User: The target is a DUF3846 domain-containing protein from Lentisphaerota: MRGIKINPADRTITEVDVPNPNKSLQGLYDLIGCDLVQLVELDRGIILCCDEEGKLKPVTGAFTFFGNEELVIAGNAVILGGDASRFGKLHENIASFDMIVQWVAPEDVPEPKITLIPLAEERI
The starting minibinder is: NIKRVRFIIDTGAPESPRRRGRGAGRIEVVLDAAEVARLLELNDEELLAQLSPPAARALSRSPKLMAQFRRELERGGRILAEAAQ

Predicted complex (target, then binder):
């Protein structure tokens, strides 16, 4: 399946082939360099695959989109098409992402955090 | 009427209301008041043994994140206690 790999350590954006990502995450593990993948929907039909634990490891490079400091990705990532249920065809090309990706120095990556959310019971 | 607390452990891309991730990789812990009180009595090894493997793995790899989890657990306990009044 065609994907787009973002390598922030090398500051490169390249097309890649992801082997059967709907059957196995192994291709994503190999391309990203992780064993736990997080899925982030960037827009309709655009799924960012990244390291769920990227901020717990030594950061060699990072990036964001449109300078969004709330979405800083540590390490390599792969963009696929489809949705959260099933990967599919990616219609965008490298140029679409090259214009919006901004590299982030490792020292500027936010530390991991914990968010507490109080949960109310459903009421009638 | 607040009965439980959710802790989202953000070790990768942060979750936001507009950009919720789906699928693998979201680490969360959901606890009621009794569970929070019990976990606060445990040492770190005992605490990690009570959590899901992904949560235990994340917390064991960062002393700063563990200390933060302890603080958030105490805050969650206070919120639940106040809600019960």
């Amino acid at each position: 399946m065609r994907g787009i790999k973002i390598n922030p350590a090398d500051r490169t954006i390249t097309e890649v082939d992801v082997p059967n990502p709907n059957k196995s995450l192994q291709g994503l593990y190999d391309l990203i360099g992780c064993d736990l993948v997080q899925l982030v929907e960037l827009d309709r039909g655009i799924i960012l695959c990244c390291d769920e634990e990227g901020k717990l490891k030594p950061v060699t490079g990072a990036f964001t989109f449109f300078g969004n400091e709330e979405l800083v990705i540590a390490g390599n990532a792969v963009i696929l098409g489809g949705d959260a249920s099933r990967f599919g065809k990616l219609h965008e090309n490298i140029a679409s992402f090259d214009m919006i990706v901004q590299w982030v120095a490792p020292e500027d990556v936010p530390e991991p955090k914990i968010t507490l959310i109080p949960l109310a019971e459903e009421r009638i | 009427n607040i009965k439980r607390v959710r802790f989202i452990i953000d070790t990768g891309a942060p979750e936001s209301p507009r950009r919720r991730g789906r699928g693998a990789g979201r680490i969360e812990v959901v606890l009621d008041a009794a569970e929070v009180a019990r976990l606060l009595e445990l040492n770190d090894e005992e605490l990690l043994a009570q959590l899901s493997p992904p949560a235990a793995r994340a917390l064991s790899r960062s002393p700063k994140l563990m200390a933060q989890f302890r603080r958030e657990l105490e805050r969650g306990g206070r919120i639940l206690a106040e809600a019960a009044q």
Where do they meet?

Model: The binder's first strand pairs with target K113 to L119, and its fourth helix covers target I114, L116 and P118. The loop after that strand lies near target Q38 and E52 to L56, while binder R57 and R61 reach acidic residues. All structures and binding effects here are computed, not measured, and may be mistaken.

User: Binder G21 grazes target L39 and V40, and I79 rests on target P118. Does G21R/I79L leave predicted binding better or worse?

Model: Neither; predicted binding is about equal. Both new side chains only brush the target, probably too lightly to matter. The start remains the working design.

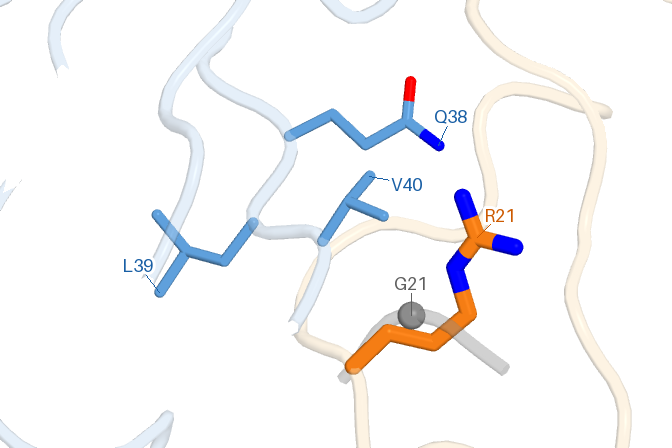
G21R beside target Q38, L39 and V40, with the old side chain gray, the new one orange and target residues blue. Each close-up shows one of several predicted models, with close polar atoms joined by dashes; a bond that most other predictions lack is treated as absent in the text.

User: What's the likely effect of N1Q/I2K/V5P/G12S? In order, these touch target E121, P118, L116, and E52 with K55.

Model: Likely a large loss in predicted binding, with no reliable placement on the target. Proline may disrupt the strand, or serine crowd the loop, but neither is tested alone.

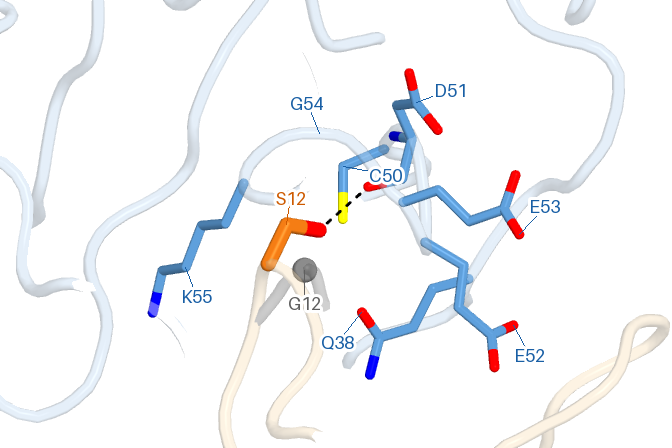
G12S with target Q38 and C50 to K55.

User: Binder R6 pairs with target I117 and lies against L119, while D10 pairs with target K113. What's the verdict on R6F/D10N?

Model: Unfavorable: weaker predicted binding. The backbone bonds survive, and F6 gains packing on target I117 as binder I8 loses it. Removing a negative charge near target K113 may also hurt.

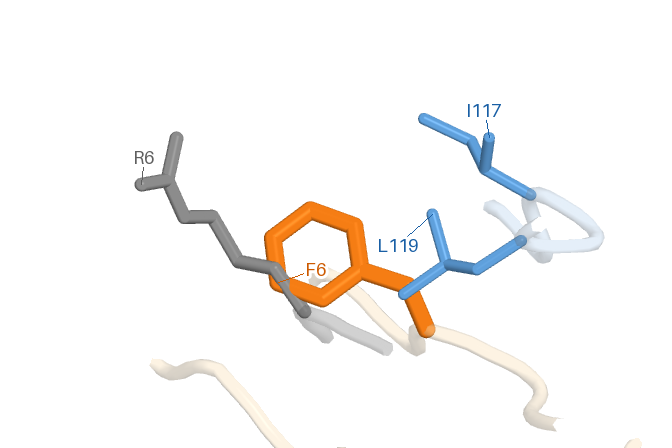
R6F with target I117 and L119.

User: Binder I2, D10 and E72 meet target P118, K113 and I114, respectively. With I2F/D10Y/E72F, is binding predicted to drop?

Model: Yes, and the binder's position becomes uncertain. Three new aromatic rings may be too bulky along the paired strands.

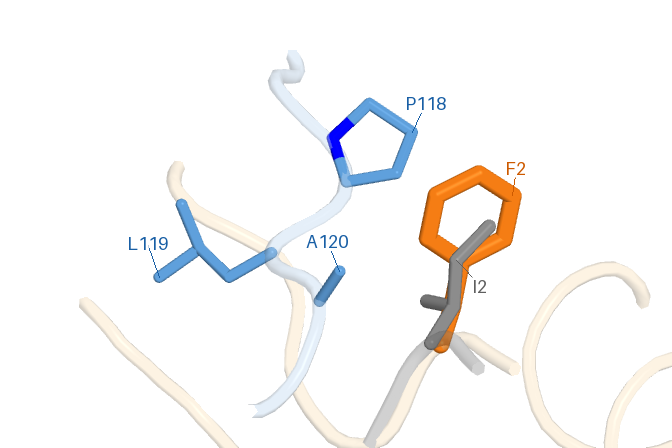
I2F near target P118, L119 and A120, with the mutant laid onto the earlier pose.

User: Binder N1 bonds to the backbone of target E121, and F7 covers target I114 and L116. Would N1D/F7R be expected to raise or lower binding?

Model: It's expected to lower it sharply; no convincing complex emerges. Arginine would bring charge into a hydrophobic patch, and aspartate might repel target E121.

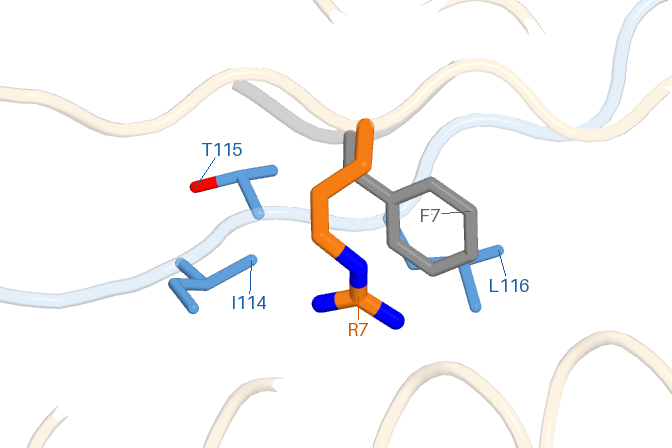
F7R near target I114, T115 and L116, with the mutant laid onto the earlier pose.

User: Does I9M/G21P/A58P/E72I improve predicted binding? Binder I9 and E72 touch target I114, G21 skims target L39 and V40, and A58 skims target E53 and L56.

Model: No, predicted binding worsens, and the docking is unreliable. Proline may distort the binder's third helix, though any of the four could contribute.

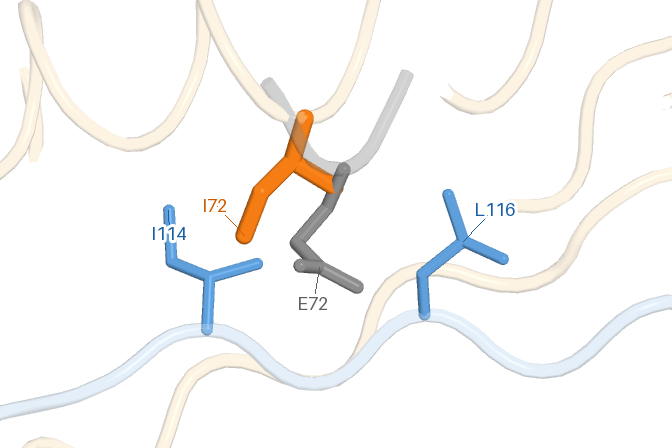
E72I with target I114 and L116.

User: Binder I8 pairs with target T115 and contacts I117, while R22 grazes target L39 and A84. Is I8P/R22Q better or worse?

Model: Neither; predicted binding holds about level, so the working design stays. P8 keeps both contacts, and Q22 has no lasting ones. Proline cannot donate a backbone hydrogen bond, so this position presumably needs only its carbonyl.

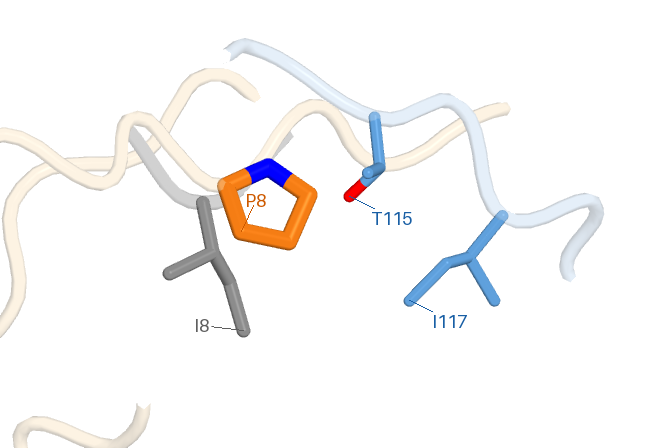
I8P with target T115 and I117.

User: What's the likely effect of T11R/E15P/E72M? Binder T11 bonds to the backbone of target E52, G54 and K55 and touches L56. E15 has no regular partner, and E72 touches target I114.

Model: Likely a gain, making this the working design. R11 trades those backbone bonds for salt bridges to target E52 and E53. P15 brushes target Q38 to V40 and L71, and M72 reaches both I114 and L116 on the target. Charge pairing and a stiffer loop are plausible reasons.

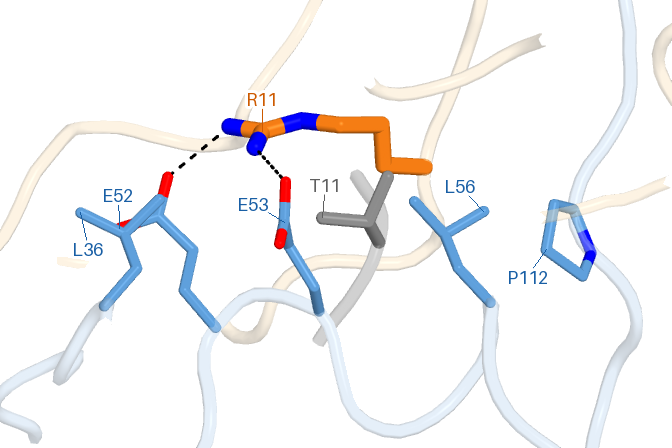
T11R with target L36, E52, E53, L56 and P112.

User: What's the verdict on F7Y/R61G/F69Y? Both phenylalanines touch target I114, F7 also L116, and R61 forms salt bridges with target D35 and E53.

Model: Unfavorable: weaker predicted binding. The tyrosines preserve the ring contacts, but G61 only grazes target L56. The lost salt bridges are the most visible cost.

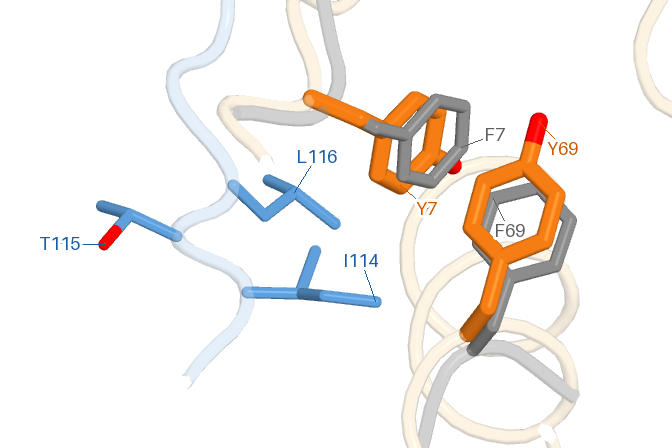
F7Y and F69Y with target I114, T115 and L116.

User: Binder R57 also pairs with target D35 and E53. Q68 lies against target K113 and I114, bonding to the latter's backbone. With R57L/Q68K, is binding predicted to drop?

Model: Yes. L57 loses hold of the target, and K68 retains only its packing on target I114. Leucine cannot pair with acids, and lysine may repel target K113.

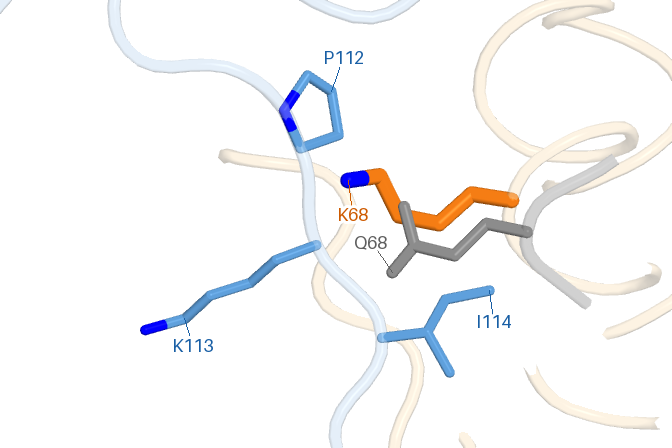
Q68K with target P112, K113 and I114.

User: Would V5I/R20I/V30Y/L65K be expected to raise or lower binding? Binder V5 skims target L116 to L119, R20 has no stable contact, V30 skims target L119, and L65 covers target P112 to I114.

Model: Lower it, by prediction, despite new contacts with the target: I5 on L116, I20 on L39 and A84, and Y30 on L119. K65 bonds to the backbone of target P112, but binder F7 and Q68 lose contacts nearby. A charge beside target I114 may outweigh the gains.

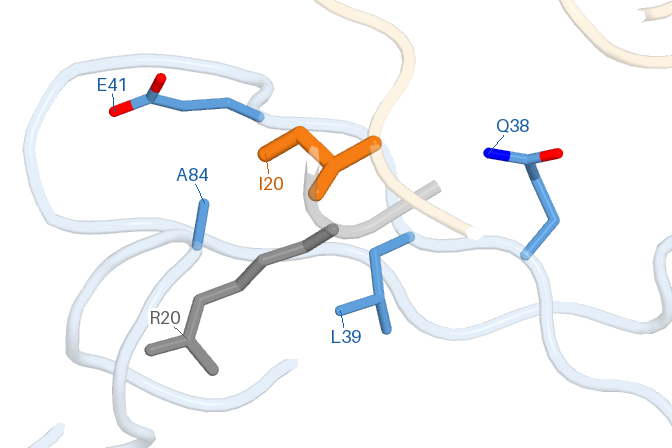
R20I near target Q38, L39, E41 and A84, with the old binder laid onto the new pose.

User: Binder S16 bonds to the backbone of target L39, and I79 rests on target P118. Does S16K/I79P improve predicted binding?

Model: No, predicted binding worsens. K16 loses that bond and leans on target Q38, while P79 comes away from the target. Binder R75 also leaves target L116, suggesting that proline disturbs the helix.

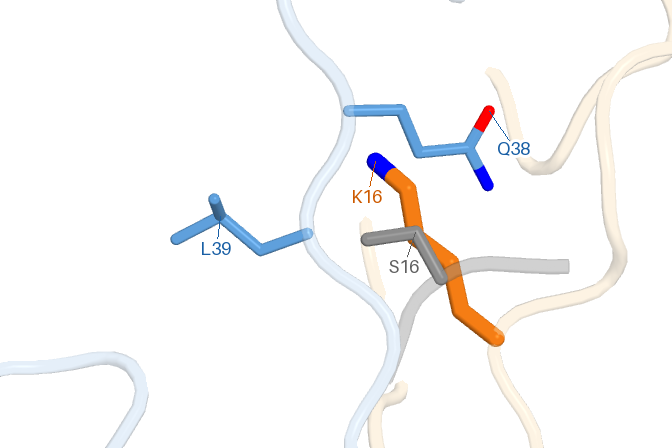
S16K with target Q38 and L39.

User: Binder D10 pairs with target K113, and F69 touches target I114. Is D10S/F69L better or worse?

Model: Far worse, by prediction, with no dependable binding arrangement. Leucine may underfill the ring's space. Every mutant replacing D10 also fares worse, though each carries other mutations.

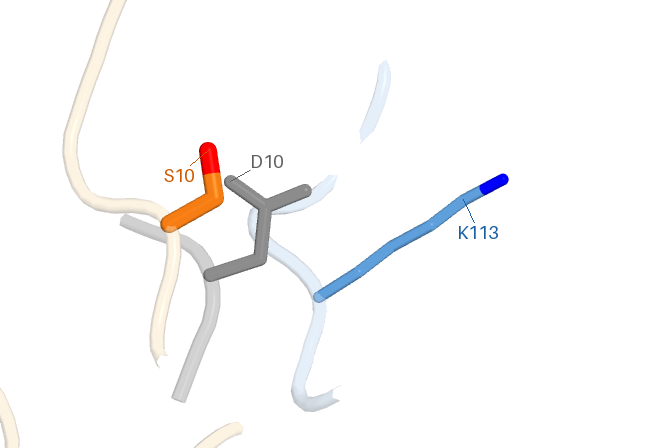
D10S with target K113.

User: What's the likely effect of R6E/R18N? Binder R6 meets target I117 and L119, and R18 forms a salt bridge with target E41.

Model: Likely a gain, and this becomes the working design. E6 keeps the same contacts, N18 gives up the salt bridge, and binder S62 settles against target L56. These contacts do not readily explain the improvement.

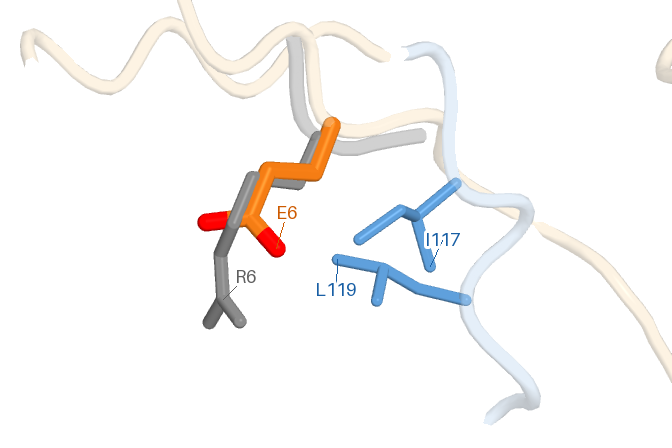
R6E with target I117 and L119.

User: Binder I8 meets target T115 and I117, and R75 lies on target L116. What's the verdict on I8H/R75H?

Model: Unfavorable: weaker predicted binding. Both histidines retain the contacts, but binder R11 loses its salt bridge to target E53. The local contacts offer no clear cause.

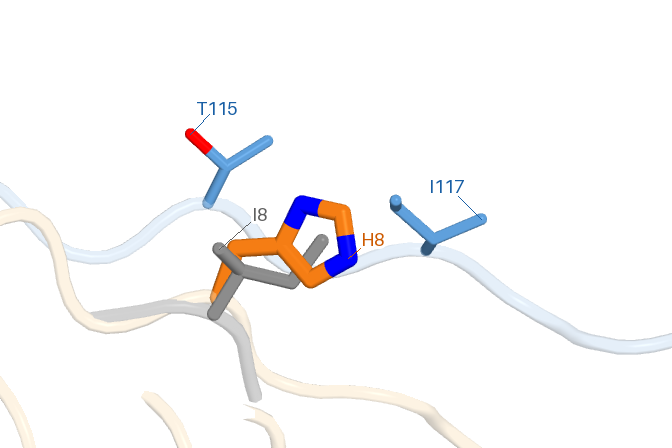
I8H with target T115 and I117.

User: Binder P17 grazes target L39 and E41, and S62 touches target L56. Q68 meets target K113 and I114, and M72 target I114 and L116. With P17V/S62N/Q68E/M72E, is binding predicted to drop?

Model: No, it's predicted to rise, giving a new working design. V17 packs against target E41, and N62 adds a hydrogen bond to the backbone of target L56. Both glutamates keep their predecessors' contacts, so methionine is not essential at 72. The added bond and negative charge near target K113 may both help.

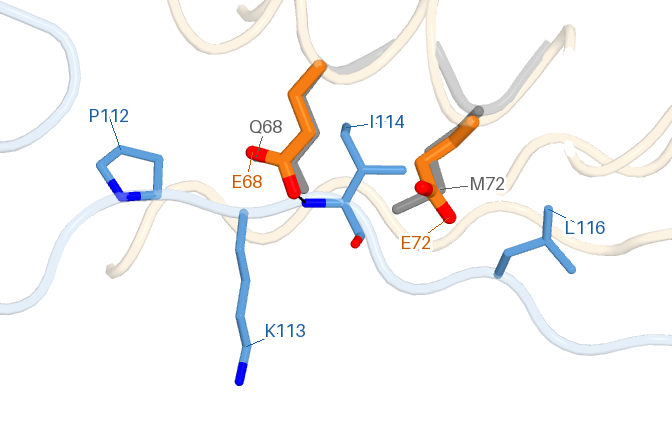
Q68E and M72E with target P112, K113, I114 and L116.

User: Would N18K/R19L/R57A be expected to raise or lower binding? Binder N18 now touches target A84, R19 has no consistent partner, and R57 pairs with target D35 and E53.

Model: It's predicted to lower it greatly. K18 meets target L39 and L19 meets target A84, but A57 loses the salt bridges, and binder N62 its hydrogen bond. As with R57L, the missing arginine is a likely cause.

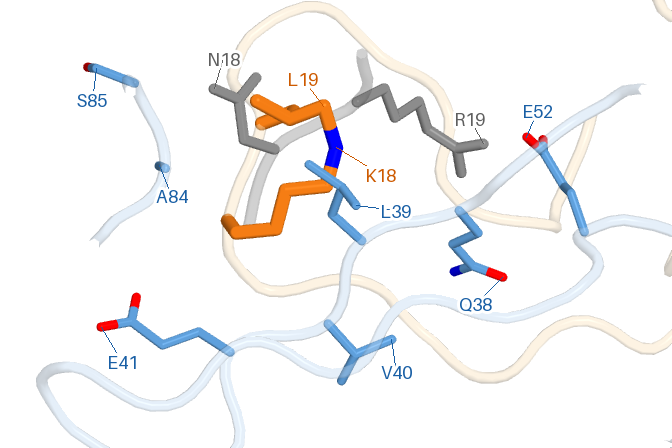
N18K and R19L near target Q38 to E41, E52, A84 and S85.

User: Binder S16 now hydrogen-bonds to target Q38, and L31 makes no lasting target contact. Does S16G/L31A improve predicted binding?

Model: Yes, by prediction, and both mutations are kept. G16 bonds to target Q38 through its backbone, while A31 stays clear. Binder P14, P15 and R19 gain packing on target E52, L71 and L25, respectively. Glycine may let the loop settle more closely, though its effect is not isolated.

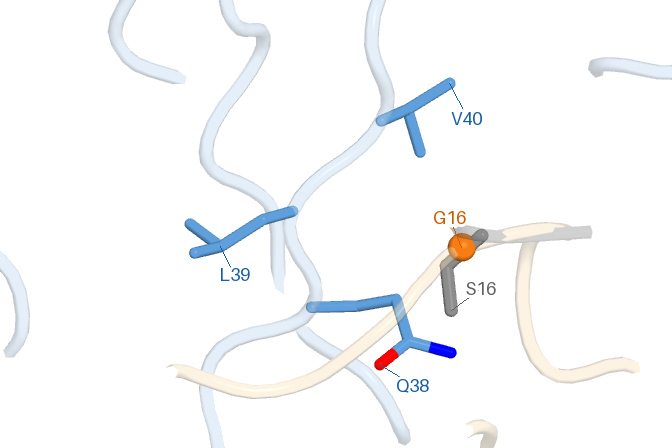
S16G with target Q38, L39 and V40.

User: Which design is best overall?

Model: That last mutant, predicted to bind far better than the start, with a confidently modelled interface: NIKRVEFIIDRGAPPGVNRRGRGAGRIEVVADAAEVARLLELNDEELLAQLSPPAARALSRNPKLMAEFRRELERGGRILAEAAQ

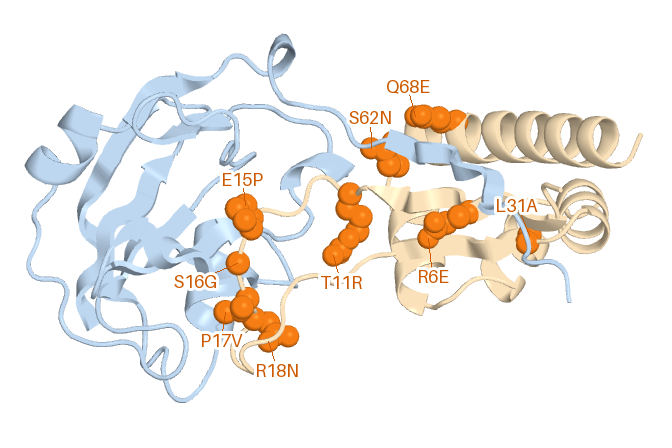
The final complex, with the target pale blue, the binder pale orange and side chains that differ from the start as orange spheres.

User: What does this target want from a binder?

Model: The predictions favor a strand paired along target K113 to L119, with hydrophobic binder F7, I9, L65 and F69 around target I114. They favor arginines at binder 11, 57 and 61 facing the acidic patch of target D35, E52 and E53. The best design also has acidic D10 and E68 near target K113, N62 bonding to target L56, and a compact P14, P15 and G16 loop against target Q38 and L71.

They disfavor removing binder R57, R61 or D10, placing positive charge near target K113 and I114, and adding prolines to helices. Extra contacts alone do not ensure a predicted gain. Since mutations always come in groups, each single-position preference remains an inference.